The target is an Lrp/AsnC family transcriptional regulator from Halobacteria, possibly a single domain of the full protein. The modelled site combines a loop near its N-terminus with neighbouring helices and loops, and the binder is an antibody Fv.

Target sequence: MDMANIRLNDADEAILQHLRDGRVTAAFLAKRTDWEREYLTQRLIRLDEHDLVQNLEGVGLYELLDEPVQA

Starting Fv: VH: QITLKESGPTLVKPTQTLTLTCTFSGFSLSTTYVEVSWIRQPPGKALEWLASIDHKGGNYNNPSLKSRLTVTKDTSKNQVVLTMTNMDPVDTATYYCARESSSSTGREEHVVWGQGTLVTVSS VL: DIQMTQSPSSLSTSVGDRVTITCRASQGISDDLAWYQQKPGKAPKLLIYAASNLHSGVASRFSGSGSGTDFTFTISSLQPEDVATYFCQQEFSYPLTFGQGTKLEIK

On the target, the site takes in loop residues N5 to N9, D34, W35, Q70 and A71, and helical residues D10, A11, E13, Y39, R43, R46 and H50. Numbering runs sequentially along each chain and follows no antibody scheme. Nothing here is measured in a lab: every structure and every effect on binding is a computed prediction.

Step 1 applies heavy-chain S102→L with light-chain F92→D to the starting Fv, and predicted binding is far stronger. The starting Fv cannot be placed reliably on the target, so there are no old contacts to compare. In CDR-H3, L102 forms a backbone-to-backbone hydrogen bond with target D10. In CDR-L3, D92 pairs its backbone with that of target R7, holds R46 through a backbone hydrogen bond and a salt bridge, and hydrogen-bonds to H50. An acid plausibly suits this basic patch, though the effects of the two swaps cannot be separated. This becomes the working design.

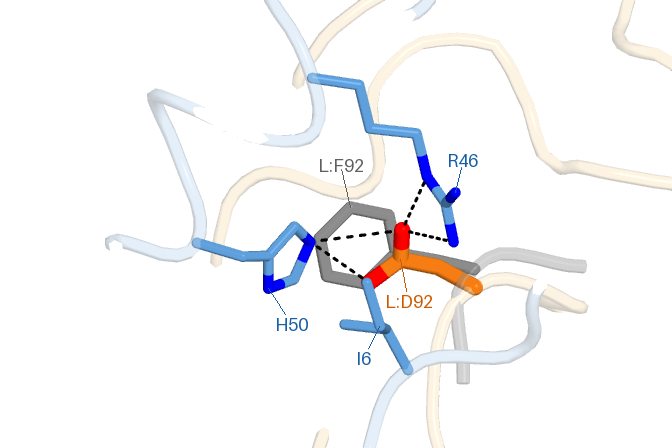
Light-chain F92→D beside target I6, R46 and H50, with the old side chain gray, the new one orange and target residues blue. In every panel, a dashed line is a polar contact in that particular model; a bond that most other predictions lack is treated as absent in the text.

Step 2 tries heavy-chain Y33→R/Y60→F/S103→G, which is predicted to impair binding. R33 forms a salt bridge with target D10 where the tyrosine lay against D10 and E13. However, G103 loses the serine's hydrogen bond to D10, and heavy-chain L102 and S104 lose theirs too. F60 still touches target A71 but has no hydroxyl for Q70. The new charge pair seems a poor exchange for these hydrogen bonds, and the working design stays.

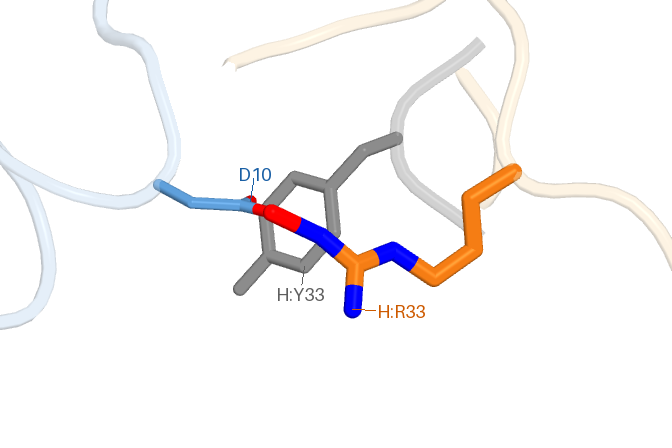
Heavy-chain Y33→R near target D10, with the old binder overlaid on the new pose.

In step 3, heavy-chain N59→I accompanies light-chain D92→M/Y94→W, and predicted affinity is far lower. M92 keeps the backbone bonds but gives up the salt bridge to target R46 and the hydrogen bond to H50. W94 preserves the tyrosine's contacts with target N5 and R7, while I59 loses only a faint touch on A71. The Fv shifts, and heavy-chain L102 and S103 lose their bonds to target D10. The missing acid is one likely contributor. None of the swaps is kept.

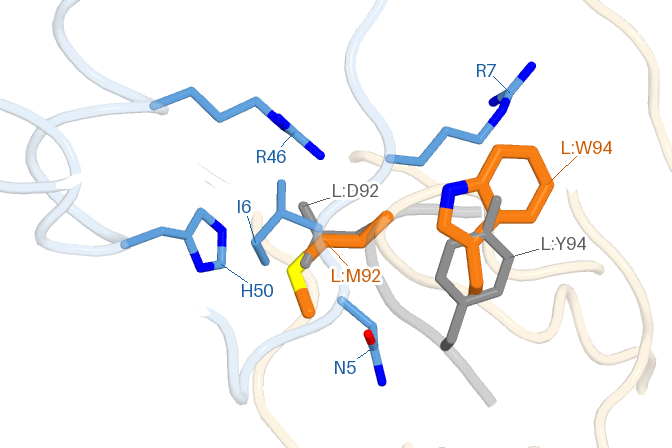
Light-chain D92→M/Y94→W with target N5, I6, R7, R46 and H50.

Step 4 combines heavy-chain K56→R/E100→D/T105→R with light-chain E91→L and is predicted to bind more tightly. R56 and D100 maintain the salt bridges to target E13 and R7, respectively. Where T105 only rested against target W35, the longer, positive R105 also reaches D34 and pairs with its charge. L91 exchanges a backbone hydrogen bond to target R7 for packing, and heavy-chain L102 now leans on R7 too. The added salt bridge is an attractive explanation, although it is not tested alone. All four swaps enter the working design.

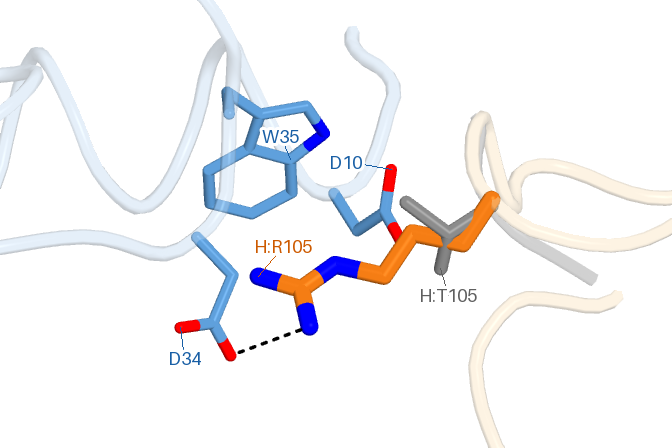
Heavy-chain T105→R with target D10, D34 and W35.

Step 5 introduces heavy-chain D100→W/S104→R and light-chain D32→W. Predicted binding is much weaker. W100 loses the salt bridge to target R7, and W32 spreads over R7, L8, N9, R43 and R46 but cannot pair with the last two as the aspartate did. R104 drops the serine's side-chain bonds to target D10 and W35 and brings a positive charge near R43. Broader packing apparently cannot replace matched charges here, and the variant is set aside.

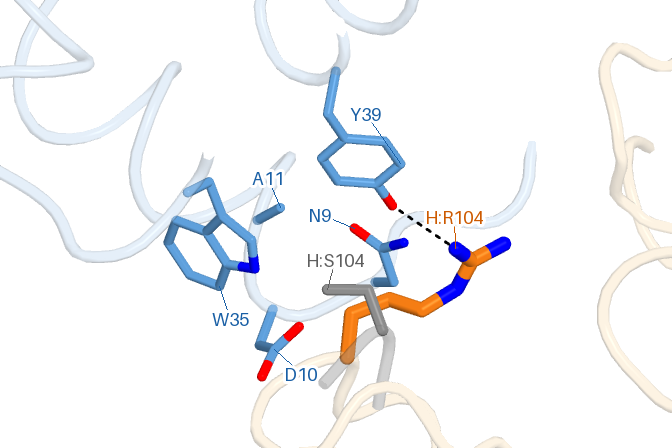
Heavy-chain S104→R among target N9, D10, A11, W35 and Y39.

Step 6, heavy-chain L102→K with light-chain S30→W/D32→W/L91→W, is predicted to bind far worse. K102 retains the leucine's contacts, and W30 extends from target R46 to Q42, I45 and E49, hydrogen-bonding to the last. W32 again forfeits the salt bridges to target R43 and R46, and W91 hardly reaches R7. Heavy-chain R105 also parts from target D34, and light-chain D92 from H50. These polar losses probably outweigh the added surface, so the step 4 design stands.

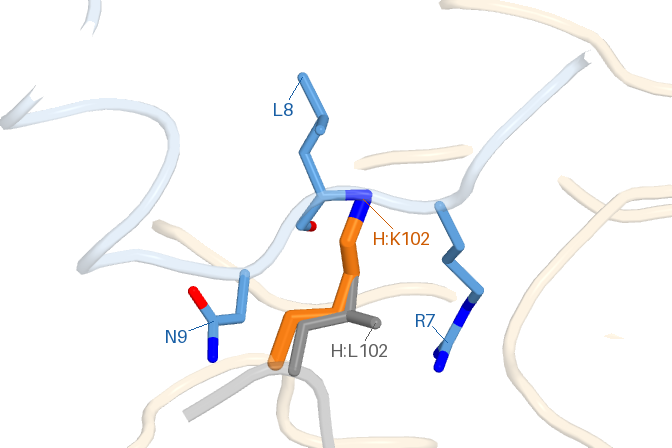
Heavy-chain L102→K alongside target R7, L8 and N9.

With heavy-chain S104→K and light-chain D92→E in step 7, predicted affinity is lower. E92 reproduces the aspartate's bonds and adds packing against target R46. K104 keeps its backbone bond to target D10 and lies against N9 and Y39, but the hydroxyl's bonds to D10 and W35 are gone. That makes the serine the likelier loss, without clearing the glutamate. Neither swap goes forward.

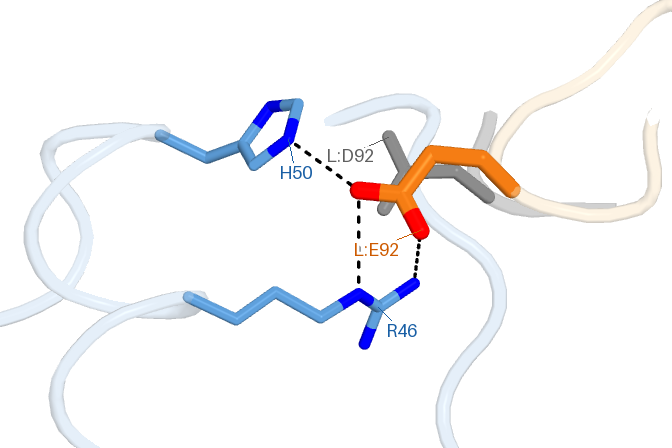
Light-chain D92→E facing target R46 and H50.

Step 8 restores two starting residues through heavy-chain R105→T and light-chain D92→F, and is predicted to impair binding greatly. T105 lets go of target D34 and W35 and only grazes D10. F92 rests on target H50 with none of the aspartate's bonds to R7, R46 or H50. Each chain loses a salt bridge, which may explain the size of the drop. The working design keeps both charged residues.

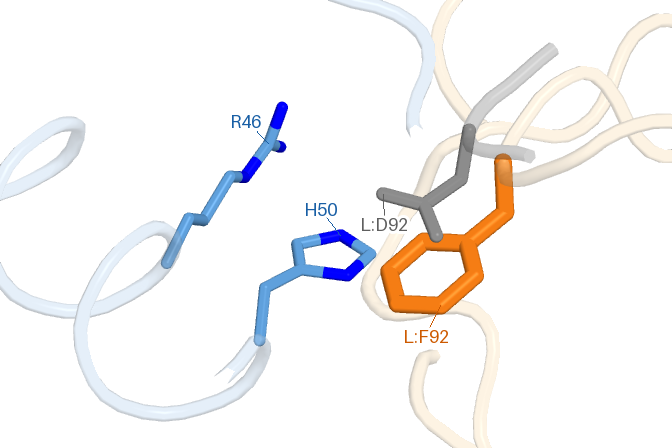
Light-chain D92→F next to target R46 and H50.

Step 9 brings in heavy-chain H55→Y/S103→N with light-chain D32→E, and the result is predicted to bind better. Heavy-chain H55 had no stable partner, whereas Y55 hydrogen-bonds to target E13. N103 gives up a hydrogen bond to target D10, and E32 keeps the salt bridge to R43 while merely packing against R46. Heavy-chain L102 gains contact with target N9. The tyrosine's reach may help, but these mixed changes do not clearly explain the gain. All three swaps join the working design.

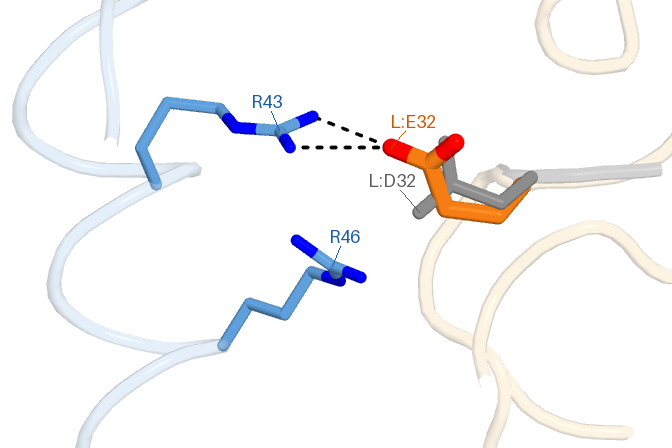
Light-chain D32→E with target R43 and R46.

Step 10 tests heavy-chain Y55→Q/Y60→W/N103→L, and predicted binding is essentially unchanged. Q55 loses the bond to target E13, W60 trades packing on A71 for a brush with N5, and L103 settles against D10. The salt bridge from heavy-chain R105 to target D34 also disappears. Either the new packing compensates, or those polar links are less important than they look. The step 9 design is retained.

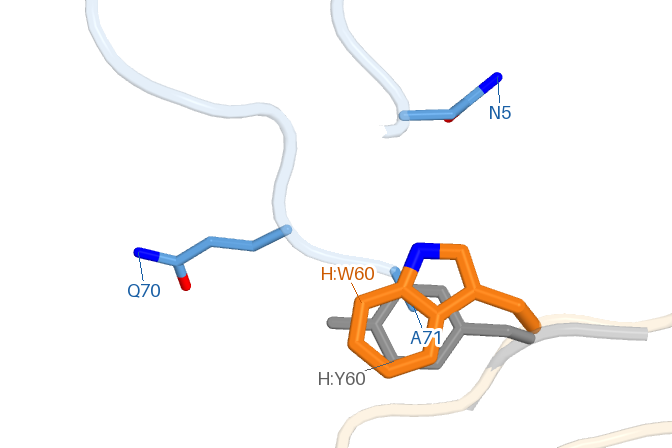
Heavy-chain Y60→W near target N5, Q70 and A71.

Step 11 pairs heavy-chain D100→L with light-chain L91→W/Y94→L and is predicted to bind more weakly. L100 cannot form the salt bridge to target R7, and L94 keeps the backbone bond to N5 but lacks the ring's packing on N5 and R7. W91, like the leucine before it, makes little contact. The Fv moves, and heavy-chain Y55 and R56 release target E13. A looser hold on R7 may underlie the movement. The swaps are dropped.

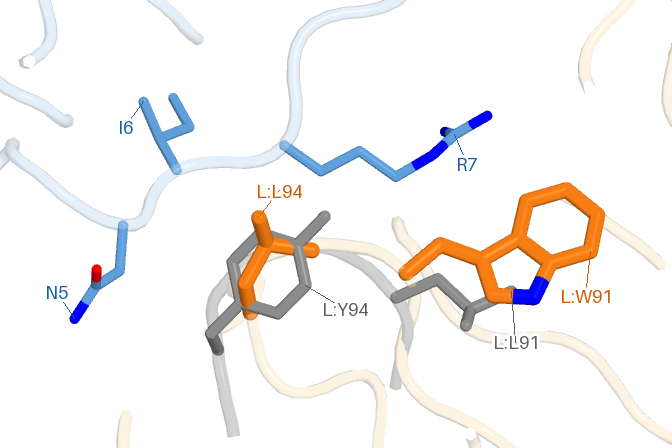
Light-chain L91→W/Y94→L beside target N5, I6 and R7.

Step 12 returns four positions to their starting residues, heavy-chain L102→S/N103→S/R105→T and light-chain E32→D. Predicted affinity is much lower. S103 regains its hydrogen bond to target D10, and D32 its salt bridge to R46. Against that, S102 loses the packing on target R7 and the backbone bond to D10, T105 leaves D34 and W35, and heavy-chain Y55 loses its bond to target E13. Since S103 and D32 both served in earlier working designs, positions 102 and 105 probably account for much of the drop. Nothing is carried forward.

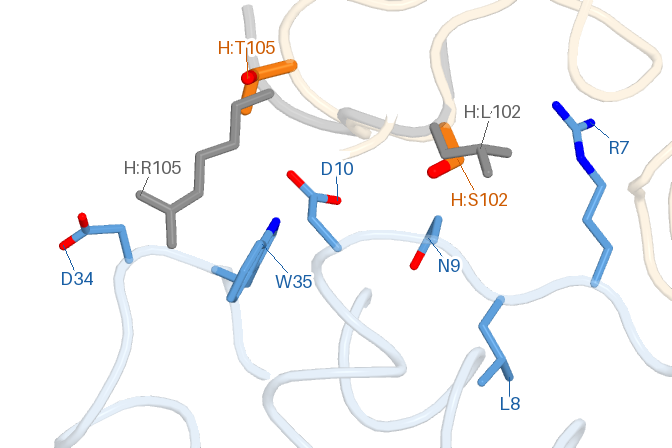
Heavy-chain L102→S/R105→T with target R7 to D10, D34 and W35.

In step 13, heavy-chain L102→D with light-chain L91→V/S93→T/Y94→R is predicted to bind worse. D102 still touches target N9 but loses the R7 packing and the backbone bond to D10, perhaps because two acids make poor neighbours. V91 and T93 pack against target R7 and N5, respectively. R94 keeps the tyrosine's contacts and adds a bond to the backbone of target A4, yet places its charge close to R7. Repulsion may offset the added contacts, and the working design is unchanged.

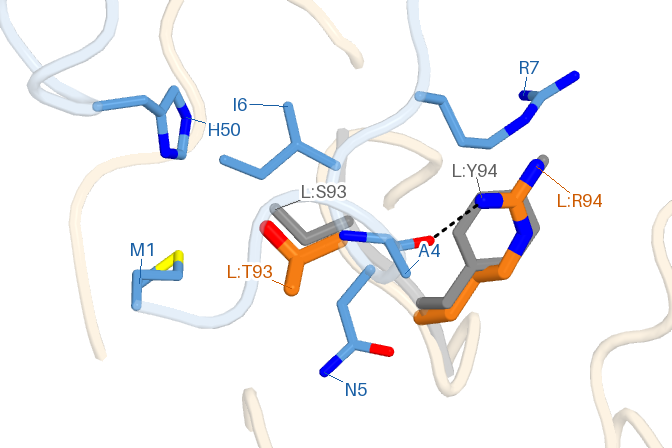
Light-chain S93→T/Y94→R among target M1, A4 to R7 and H50.

Step 14 makes two swaps, heavy-chain N59→I and light-chain Y94→T, and predicted binding is far weaker. T94 holds the backbone bond to target N5 but no longer covers N5 or R7, while I59 loses a marginal contact with A71. The Fv repositions, breaking the links from heavy-chain D100 to target R7 and from heavy-chain Y55 to target E13. The contacts point to the missing ring, but I59 also accompanies the shift and large drop in step 3, so it may contribute. Both swaps are discarded.

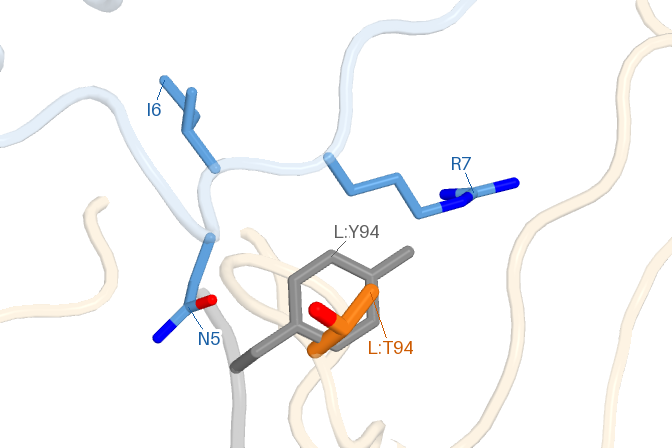
Light-chain Y94→T against target N5, I6 and R7.

Step 15, heavy-chain S104→F with light-chain L96→D, is predicted to bind much more weakly. D96 turns packing against target R7 into a salt bridge. F104 keeps the backbone bond to target D10 and the contact with Y39 but loses the side-chain bonds to D10 and W35, and heavy-chain Y55 disengages from target E13. The lost hydroxyl fits steps 5 and 7, though burying another acid beside R7 could carry its own cost. The working design stays as it is.

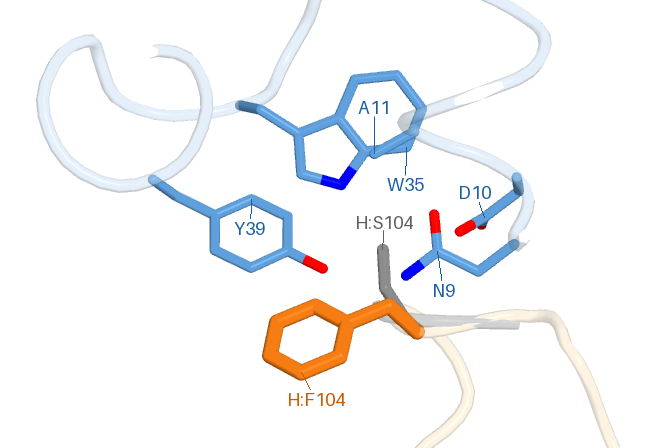
Heavy-chain S104→F with target N9, D10, A11, W35 and Y39.

Step 16 applies heavy-chain E35→Y/N59→V/L102→I and light-chain S30→Y, and predicted affinity is lower. Heavy-chain Y35 loses the glutamate's salt bridge to target R7, and I102 stops packing on R7 while keeping its contacts with N9 and D10. V59 has no lasting contact. Y30 reaches beyond target R46 to E49 and H50, hydrogen-bonding to E49, but light-chain E32 comes off R46 and light-chain D92 loses its bond to H50. Weaker support around R7 is a plausible cause, and the swaps are not adopted.

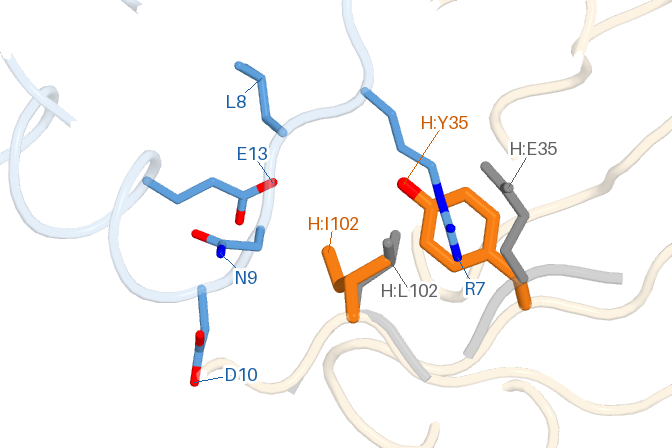
Heavy-chain E35→Y/L102→I near target R7 to D10 and E13.

The best design overall is the one from step 9, which has a confidently modelled interface and is predicted to bind far better than the start. It carries heavy-chain H55→Y/K56→R/E100→D/S102→L/S103→N/T105→R and light-chain D32→E/E91→L/F92→D.

Final Fv: VH: QITLKESGPTLVKPTQTLTLTCTFSGFSLSTTYVEVSWIRQPPGKALEWLASIDYRGGNYNNPSLKSRLTVTKDTSKNQVVLTMTNMDPVDTATYYCARDSLNSRGREEHVVWGQGTLVTVSS VL: DIQMTQSPSSLSTSVGDRVTITCRASQGISDELAWYQQKPGKAPKLLIYAASNLHSGVASRFSGSGSGTDFTFTISSLQPEDVATYFCQQLDSYPLTFGQGTKLEIK

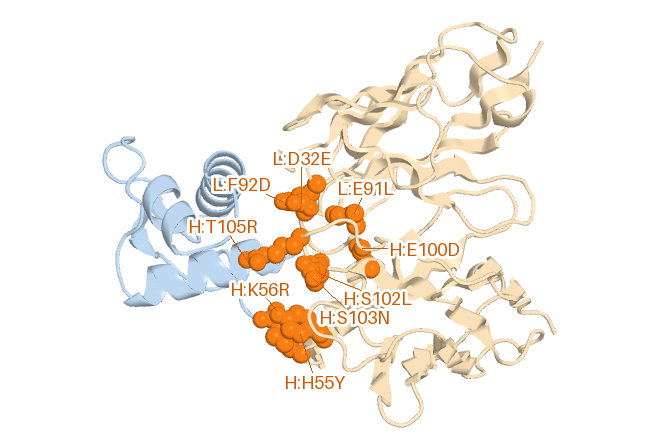
The whole final complex, with the target pale blue, the binder pale orange and side chains that differ from the start as orange spheres.

Because every step changes several residues, the preferences at single positions remain inferences. The predictions favor a binder that surrounds target R7, with acids at heavy-chain 35 and 100 and packing from heavy-chain L102 and light-chain Y94 and L96. Backbone hydrogen bonds from light-chain 94, light-chain 92 and heavy-chain 102 hold the same stretch at target N5, R7 and D10. The target's R43, R46 and H50 patch is best met by acids at light-chain 32 and 92. On its acidic side, the favored partners are a small hydroxyl at heavy-chain 104 for D10 and W35, arginine at heavy-chain 105 for D34 and W35, and a positive residue at heavy-chain 56 for E13. Heavy-chain 55, 60 and 103 appear more tolerant.

The predictions disfavor designs that trade the interface acids for aromatic or other hydrophobic side chains, enlarge heavy-chain S104, replace heavy-chain L102 or light-chain Y94, or set a positive charge beside target R7 or R43. Extra packing from large rings is not expected to make up for lost salt bridges and hydrogen bonds.